# Reading the interface of a minibinder against carbon monoxide dehydrogenase

The starting design was a 93-residue minibinder that laid its sheet and a helix against a bacterial carbon monoxide dehydrogenase sequence, possibly a single domain of the protein.

Target sequence: MIFEGTIDVGASPLRVWDFLMDIEKFASCLPGLEQVTQVDERTFNGVISAAVGPISGKFTFRSTMVESAPPAEMVVQTEGTDSVTNSAVSVTMKVALTGKIASRTELGYHAEVGIRGRLAILGDMVLRATAVLVLEEFARRLRAQLEE

Starting binder: SLNDDDALFFLEFYNPDDGRRTRYRVYPDPDDDDPNKLIMINEFTNISRDEARRKLRLIRDAFDESDDGYIMKFRIRDDGDGRYTVVIRVRRR

Here is the predicted structure of the unmutated complex.
């Protein structure tokens, strides 16, 4: 499943890039993220809280930046699992920052998402809605921190 | 009526800084005999009127009605003090 779009941010591409590369600042924009740990220069681990019916679970993931062209482009691969739902998620996220008139950036994203296990039963409708809601909240938090 | 304990899937985002809440729930469609037919309910609470309009546009655009055959119904409730609740129900045609 592919999700793509743009986020307009009132900050320069370098400011946006530096924000995204700071793991704690980046993590503060992800709803449901409980903890994040830098493993090395390009890799971090984390936990996201999720609920499935009356059962709540924690989704453990590892993200790796597999390509980088600062301050313009990156590719991040994420693999996550949850033992309660017996599910696995993979995400290949491509991000491109395009400078506009002074102090504005268009953040373009392209995410390819794969899901296996119990969560895959939810189907495309649910996955699409979830991705849309998470990305909209990410954009809101990103702007709140970068735009005054 | 549908409650959180009956949901097949439930996701909630809460922002303590501004009190905004998003709740997202999936159920078997109560109006359809096929137990594999699902209804999704999105609820956005404690948002401004402009945010309410943006949420509606966001969900509508994600579910391109012409291609995927989705039916969308929504309500906006004025909660007072410039705060609104939006509920969006989505089901496959």
């Amino acid at each position: 499943m592919i999700f793509e779009g743009t986020i307009d941010v009132g900050a320069s591409p370098l400011r946006v890039w530096d924000f995204l590369m700071d793991i704690e600042k980046f993590a503060s924009c992800l709803p449901g993220l409980e903890q994040v740990t830098q493993v090395d220069e390009r890799t971090f681990n984390g936990v996201i809280s999720a609920a499935v019916g009356p059962i709540s679970g924690k989704f453990t993931f590892r993200s790796t930046m597999v390509e980088s062209a600062p301050p313009a482009e990156m590719v991040v691969q994420t693999e996550g699992t949850d033992s309660v739902t017996n599910s696995a998620v993979s995400v290949t996220m491509k991000v491109a920052l395009t400078g506009k008139i002074a102090s504005r950036t268009e953040l373009g994203y392209h995410a390819e998402v794969g899901i296996r296990g119990r969560l895959a039963i939810l189907g495309d409708m649910v996955l699409r809605a979830t991705a849309v809601l998470v990305l909209e909240e990410f954009a809101r938090r990103l702007r709140a921190q970068l735009e005054e | 009526s549908l409650n959180d304990d009956d949901a097949l899937f439930f996701l909630e985002f809460y922002n303590p800084d501004d009190g905004r809440r998003t709740r997202y729930r999936v159920y078997p469609d109560p109006d359809d005999d096929d137990p594999n037919k699902l209804i999704m309910i999105n609820e956005f609470t404690n948002i401004s009127r402009d945010e309410a309009r943006r949420k509606l546009r966001l969900i509508r655009d994600a579910f391109d009605e012409s291609d995927d055959g989705y039916i969308m119904k929504f309500r906006i409730r004025d909660d007072g003090d410039g705060r609104y609740t939006v509920v969006i129900r989505v089901r496959r045609r």

The binder's first strand paired with the target backbone, Leu8 with target Gly53 and Phe10 with target Ala51. Its sheet and helix covered a largely nonpolar helical face running from target Met125 to Val134, and binder Lys55 formed a salt bridge with target Glu136. All structures and outcomes here were computed, not measured in an experiment.

## 1. p.Phe10Ser/p.Leu11Tyr

The first-strand edits p.Phe10Ser/p.Leu11Tyr outperformed the starting design in silico by a wide margin. Leu11 had lacked a steady partner, whereas Tyr11 hydrogen-bonded to the backbone of target Pro31 and rested against Val134. Ser10 gave up the phenyl contact with target Ala51 but kept the backbone pairing. The tyrosine's reach is a plausible explanation, though neither edit was tested alone. This variant became the parent sequence.

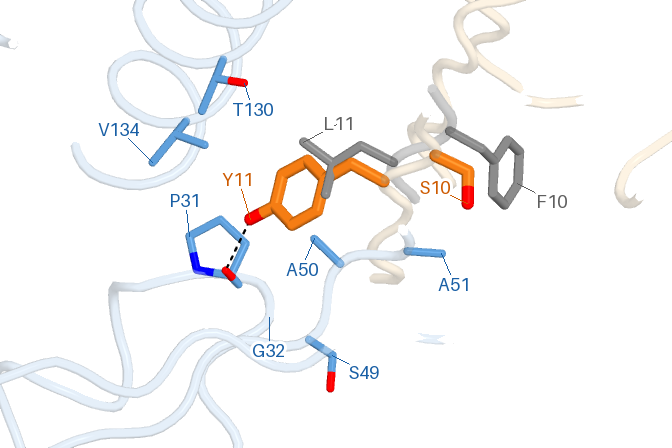
The p.Phe10Ser/p.Leu11Tyr edits, with old side chains in gray, new ones in orange, and target residues including Pro31, Ala51 and Val134 in blue. Here and below, any dashes link polar atoms that lie close in one sampled model; the description keeps to bonds found in a majority of the models.

## 2. p.Phe9Val/p.Phe44Val

With p.Phe9Val/p.Phe44Val, the binder underperformed the parent sequence in silico. First-strand Phe9 had nestled among target Ala50, Val52, Leu119 and Val126, while third-strand Phe44 had met target Leu133. Neither valine held a steady contact, the pose shifted, and the backbone pairing with target Ala51 and Gly53 disappeared. Valine was probably too short at one or both sites.

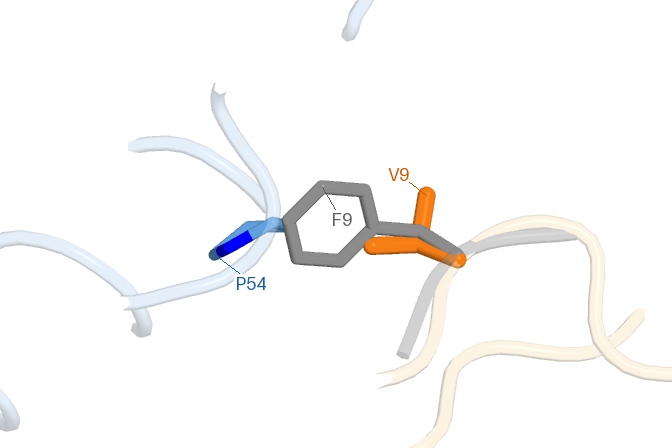
The p.Phe9Val edit with target Pro54, the old binder laid onto the new pose.

## 3. p.Tyr11Gln/p.Phe13Tyr

The variant p.Tyr11Gln/p.Phe13Tyr underperformed severely. In the parent sequence, both first-strand rings had engaged target Pro31, with Tyr11 also reaching target Val134 and Phe13 reaching Glu137. The variant could not be placed reliably on the target, so no new contacts could be read, and the cost of losing one ring could not be separated from that of adding a hydroxyl to the other.

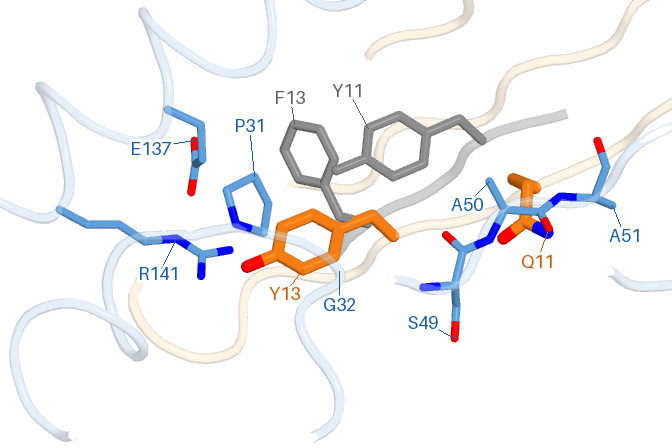
The p.Tyr11Gln/p.Phe13Tyr variant laid onto the earlier pose, with target Pro31, Ala50 and Glu137.

## 4. p.Ala7Leu/p.Arg92Thr

Together, p.Ala7Leu/p.Arg92Thr outperformed the parent sequence in silico, and both edits were carried forward. Loop residue Leu7 only grazed target Gly53 and Pro54, as alanine had. On the fifth strand, Thr92 exchanged arginine's salt bridge with target Asp124 for a faint contact with Met125. Binder Phe63 also picked up target Ala129, but these modest changes did not readily explain the gain.

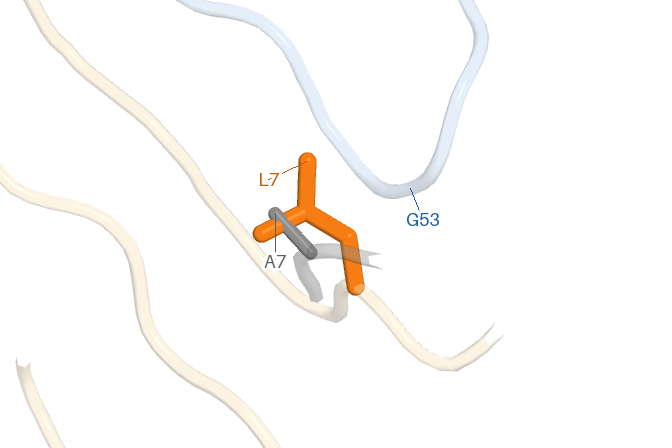
The p.Ala7Leu edit beside target Gly53.

## 5. p.Tyr11Asn

On its own, p.Tyr11Asn underperformed. Tyrosine had hydrogen-bonded to the backbone of target Pro31 while leaning on Ala50 and Val134. Asparagine bonded instead to the backbone of target Ala51 and touched Leu133, in a shifted pose that lost the pairing of binder Leu8 with target Gly53. A short amide apparently could not replace the ring's length and nonpolar surface.

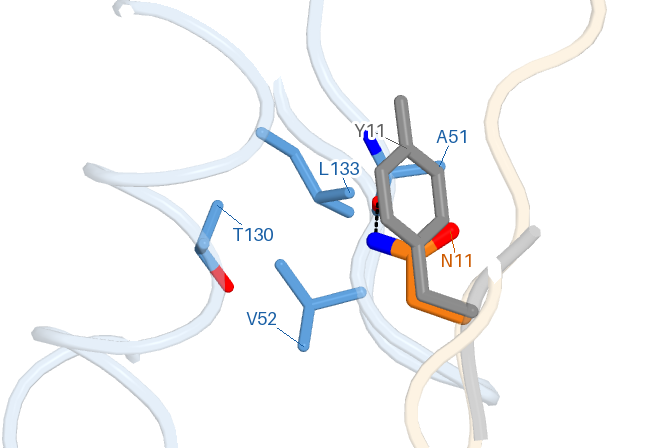
The p.Tyr11Asn edit with target Ala51, Thr130 and Leu133, the old binder laid onto the new pose.

## 6. p.Asn15Trp

Farther along the first strand, p.Asn15Trp underperformed in silico. Asn15 had only brushed target Glu137 and Arg140. The indole lay against target Pro31 and Glu137 and hydrogen-bonded to the latter, while binder Arg20 lost its contact with target Arg140. The contacts gave no clear reason for the decline, a reminder that touching more of the target need not improve a design.

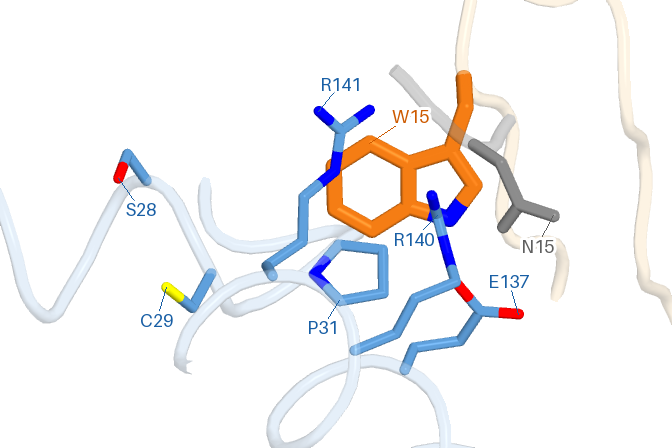
The p.Asn15Trp edit near target Pro31, Glu137 and Arg140.

## 7. p.Lys55Gln

The helix edit p.Lys55Gln underperformed the parent sequence. Lysine had run alongside target Glu136 and formed a salt bridge with it, whereas the shorter, neutral glutamine merely skimmed target Leu133. Binder Arg54 took up a salt bridge with Glu136, but that evidently did not compensate, suggesting that the placement of the charge, or the lysine's aliphatic stem, mattered.

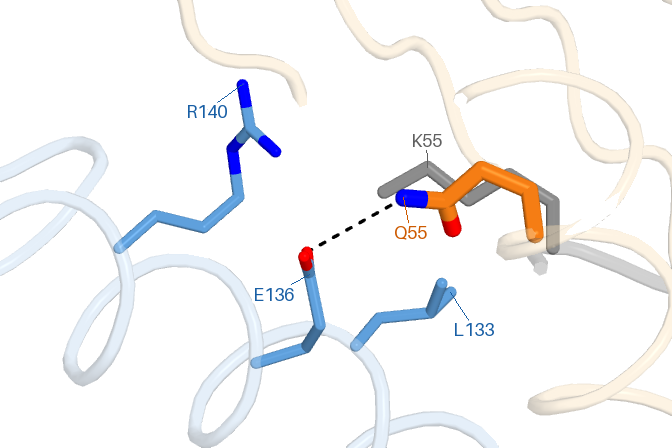
The p.Lys55Gln edit with target Leu133, Glu136 and Arg140.

## 8. p.Phe13Tyr/p.Leu58Tyr

Combining p.Phe13Tyr/p.Leu58Tyr gave a variant that greatly underperformed in silico. Phe13 had contacted target Pro31 and Glu137, and Leu58, on the binder helix, had covered target Val132 and Glu136. No trustworthy pose emerged. Both variants containing Tyr13 had now ended this way, which cast suspicion on its hydroxyl, but each carried another edit that could have been responsible.

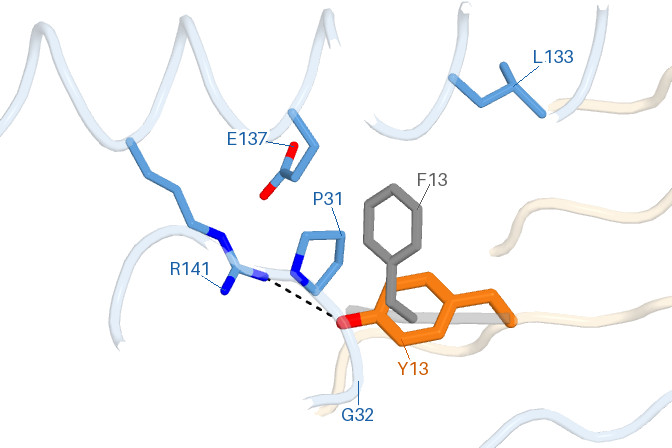
The p.Phe13Tyr edit with target Pro31, Leu133 and Glu137.

## 9. p.Phe63Ala

Trimming a helix side chain with p.Phe63Ala left performance about level, and the parent sequence was retained. The ring had spread across target Met125, Arg128 and Ala129, of which alanine kept only Met125. Meanwhile, binder Tyr24 and Met40 gained contact with target Val126, and binder Asp18 formed a salt bridge with target Arg140. Either these adjustments offset the loss or the ring had contributed little.

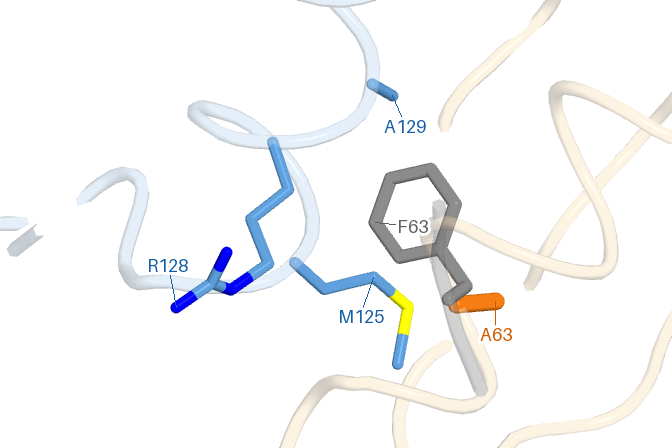
The p.Phe63Ala edit facing target Met125, Arg128 and Ala129.

## 10. p.Ala62Gly

At the neighboring position, p.Ala62Gly underperformed in silico. Alanine had touched target Val132 and made a hydrogen bond through its backbone to target Arg128, while glycine held no lasting contact. Glycine also makes helices more flexible, so the edit may have both removed a well-fitted methyl group and loosened the helix that presented it.

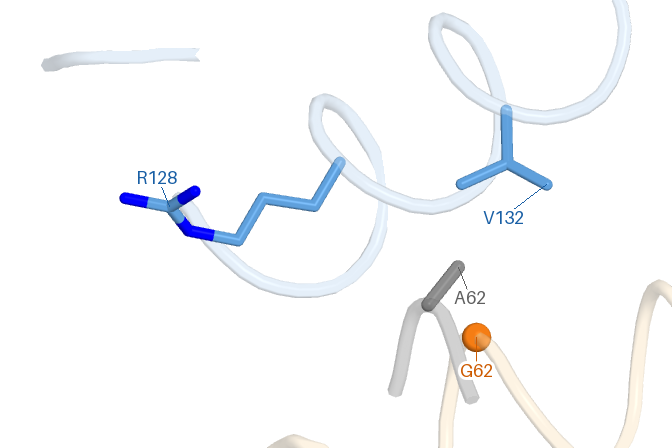
The p.Ala62Gly edit beside target Arg128 and Val132.

## 11. p.Phe13Trp

The variant p.Phe13Trp outperformed the parent sequence in silico and replaced it. Tryptophan kept phenylalanine's contacts with target Pro31 and Glu137 and extended to Leu133 and Val134. Nearby, binder Tyr11 gained contact with target Ser49, and binder Glu12 paired with that residue's backbone. The larger ring probably filled the space between the target's loop and helix more completely, helping the first strand settle.

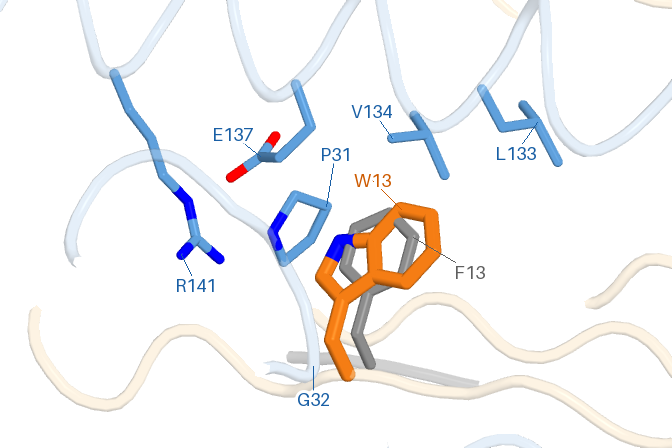
The p.Phe13Trp edit among target Pro31, Leu133, Val134 and Glu137.

## 12. p.Tyr24Ile

On the second strand, p.Tyr24Ile outperformed the parent sequence and was carried forward. Tyrosine had contacted target Ala129, Thr130 and Leu133, with a hydrogen bond to Thr130. Isoleucine kept only Leu133, but binder Val26 now reached target Leu122 and Val126, and binder Met40 also reached Val126, although some other contacts lapsed. A compact, beta-branched residue suits a strand and may have let the sheet sit better on the target helix.

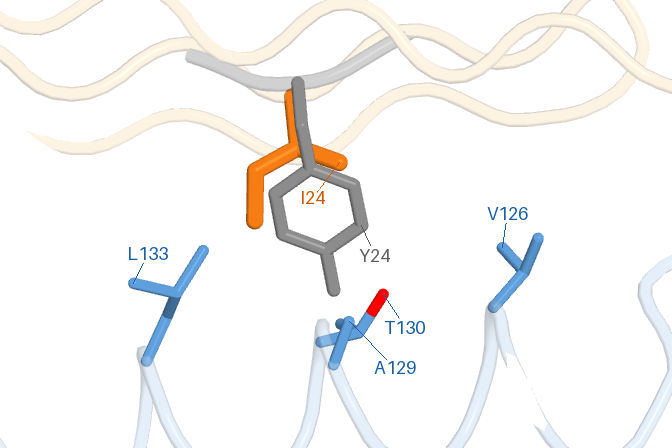
The p.Tyr24Ile edit opposite target Val126, Ala129, Thr130 and Leu133.

## 13. p.Ser10Arg/p.Leu38Met

The pair p.Ser10Arg/p.Leu38Met roughly matched the parent sequence in silico and was not adopted. Arg10 preserved the backbone pairing with target Ala51 and also leaned against that residue. Third-strand Met38 retained leucine's contact with target Leu122 and added Ile121. The pairing had now been seen with phenylalanine, serine and arginine, suggesting that binder position 10 worked mainly through its backbone.

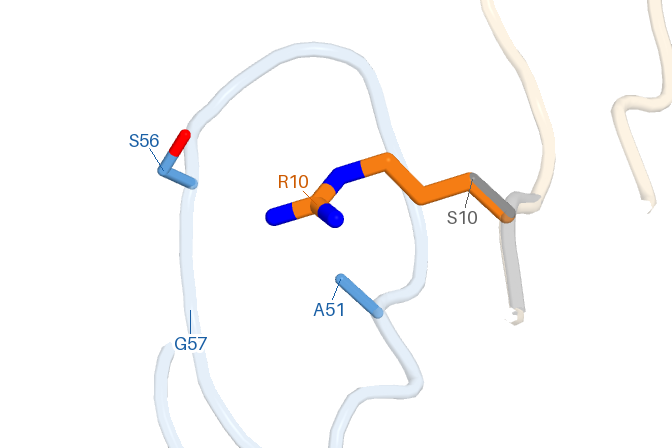
The p.Ser10Arg edit near target Ala51, Ser56 and Gly57.

## 14. p.Glu12Arg/p.Val26Leu

With the sheet edits p.Glu12Arg/p.Val26Leu, the design underperformed. Arg12 still hydrogen-bonded through its backbone to target Ser49, and Leu26 met target Leu122 and Val126 as valine had. Farther away, binder Ser66 and Asp68 lost contact with target Met125. The local contacts changed too little to show whether the charge reversal or the bulkier leucine was responsible.

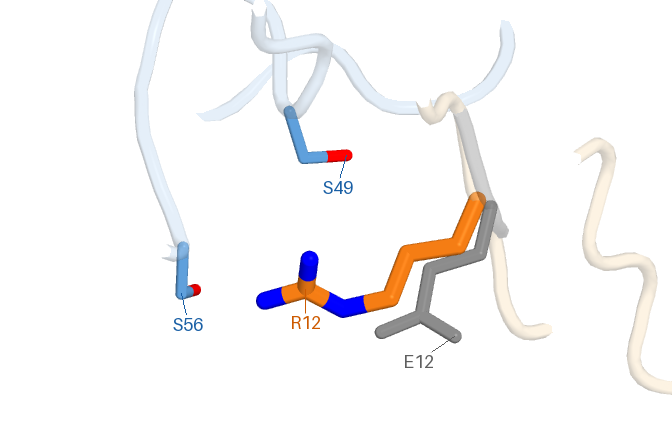
The p.Glu12Arg edit with target Ser49 and Ser56.

## 15. p.Ile24Arg

Introducing p.Ile24Arg made the binder underperform in silico by a large margin. Arginine kept isoleucine's contact with target Leu133 and added Thr130. However, binder Tyr11 lost target Val134, binder Glu12 lost its hydrogen bond to target Ser49, and binder Ala62 lost target Ala129. Burying a long, charged side chain against this mostly nonpolar face was probably costly and disturbed the surrounding fit.

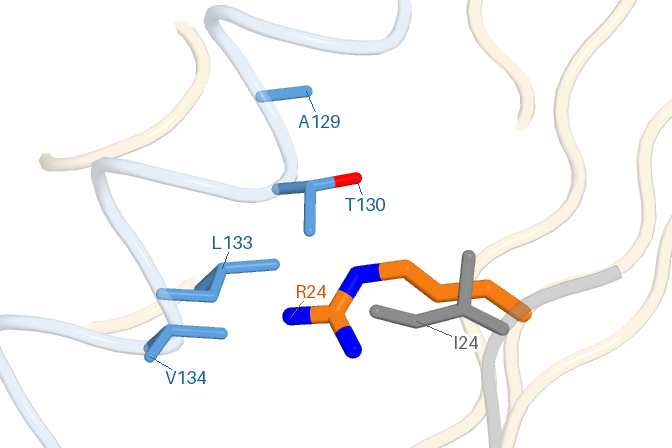
The p.Ile24Arg edit facing target Ala129, Thr130, Leu133 and Val134.

## 16. p.Phe9His

Back on the first strand, p.Phe9His underperformed the parent sequence. Phenylalanine had touched target Ala50, Leu119, Leu122 and Thr130. Histidine kept the leucines and hydrogen-bonded to the backbone of target Ala51, while binder Tyr11 and Glu12 lost interactions with target Ser49. The new bond apparently did not repay placing a smaller, more polar ring in a hydrophobic pocket.

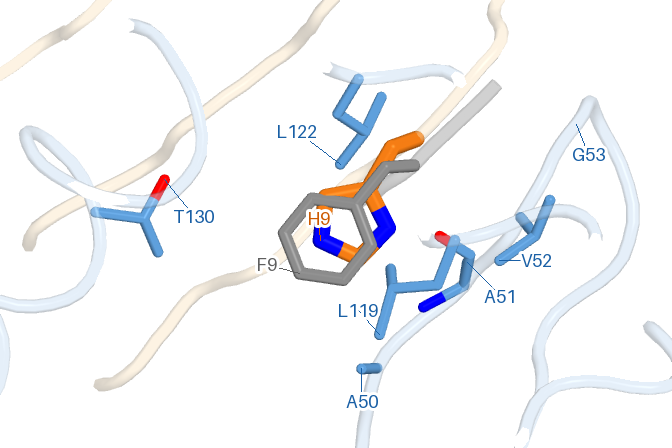
The p.Phe9His edit among target Ala50, Ala51, Leu119, Leu122 and Thr130.

## What the predictions favor

The best design was variant 12, which carried p.Ala7Leu/p.Phe10Ser/p.Leu11Tyr/p.Phe13Trp/p.Tyr24Ile/p.Arg92Thr. It far outperformed the start in silico, and its interface was predicted with confidence.

Final binder: SLNDDDLLFSYEWYNPDDGRRTRIRVYPDPDDDDPNKLIMINEFTNISRDEARRKLRLIRDAFDESDDGYIMKFRIRDDGDGRYTVVIRVRTR

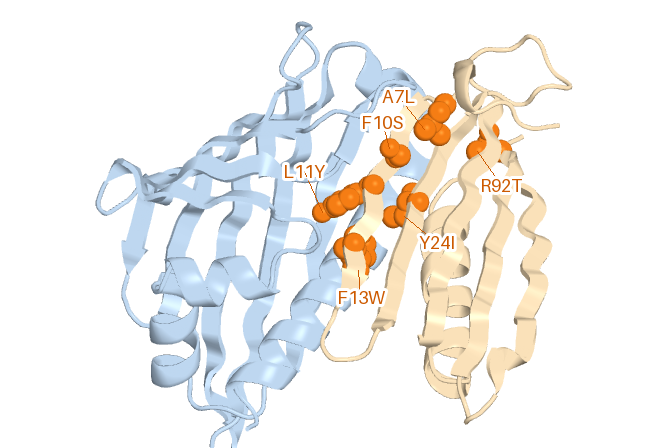
The whole final complex, with the target in pale blue, the binder in pale orange and side chains that differ from the start as orange spheres.

The predictions favor a binder strand that hydrogen-bonds through its backbone to target Ser49, Ala51 and Gly53 and presents large aromatic side chains. Phe9 suits the pocket at target Leu119 and Leu122, Tyr11 reaches the backbone of target Pro31, and Trp13 spans from that proline to the target helix.

Against that helix, they favor a compact hydrophobic residue such as isoleucine at binder position 24, alanine over glycine at 62, and lysine at 55 opposite target Glu136. Binder Val26, Phe44 and Leu58 are reasonable to keep, although each was changed only alongside another edit. Positions 10, 38 and 63 appear more tolerant.

They disfavor smaller or more polar replacements for binder Phe9 and Tyr11, tryptophan at 15 and especially arginine at 24, while tyrosine at 13 remains suspect. An added contact or hydrogen bond is a poor guide by itself, and is best judged by whether the strand pairing and nonpolar fit around it survive.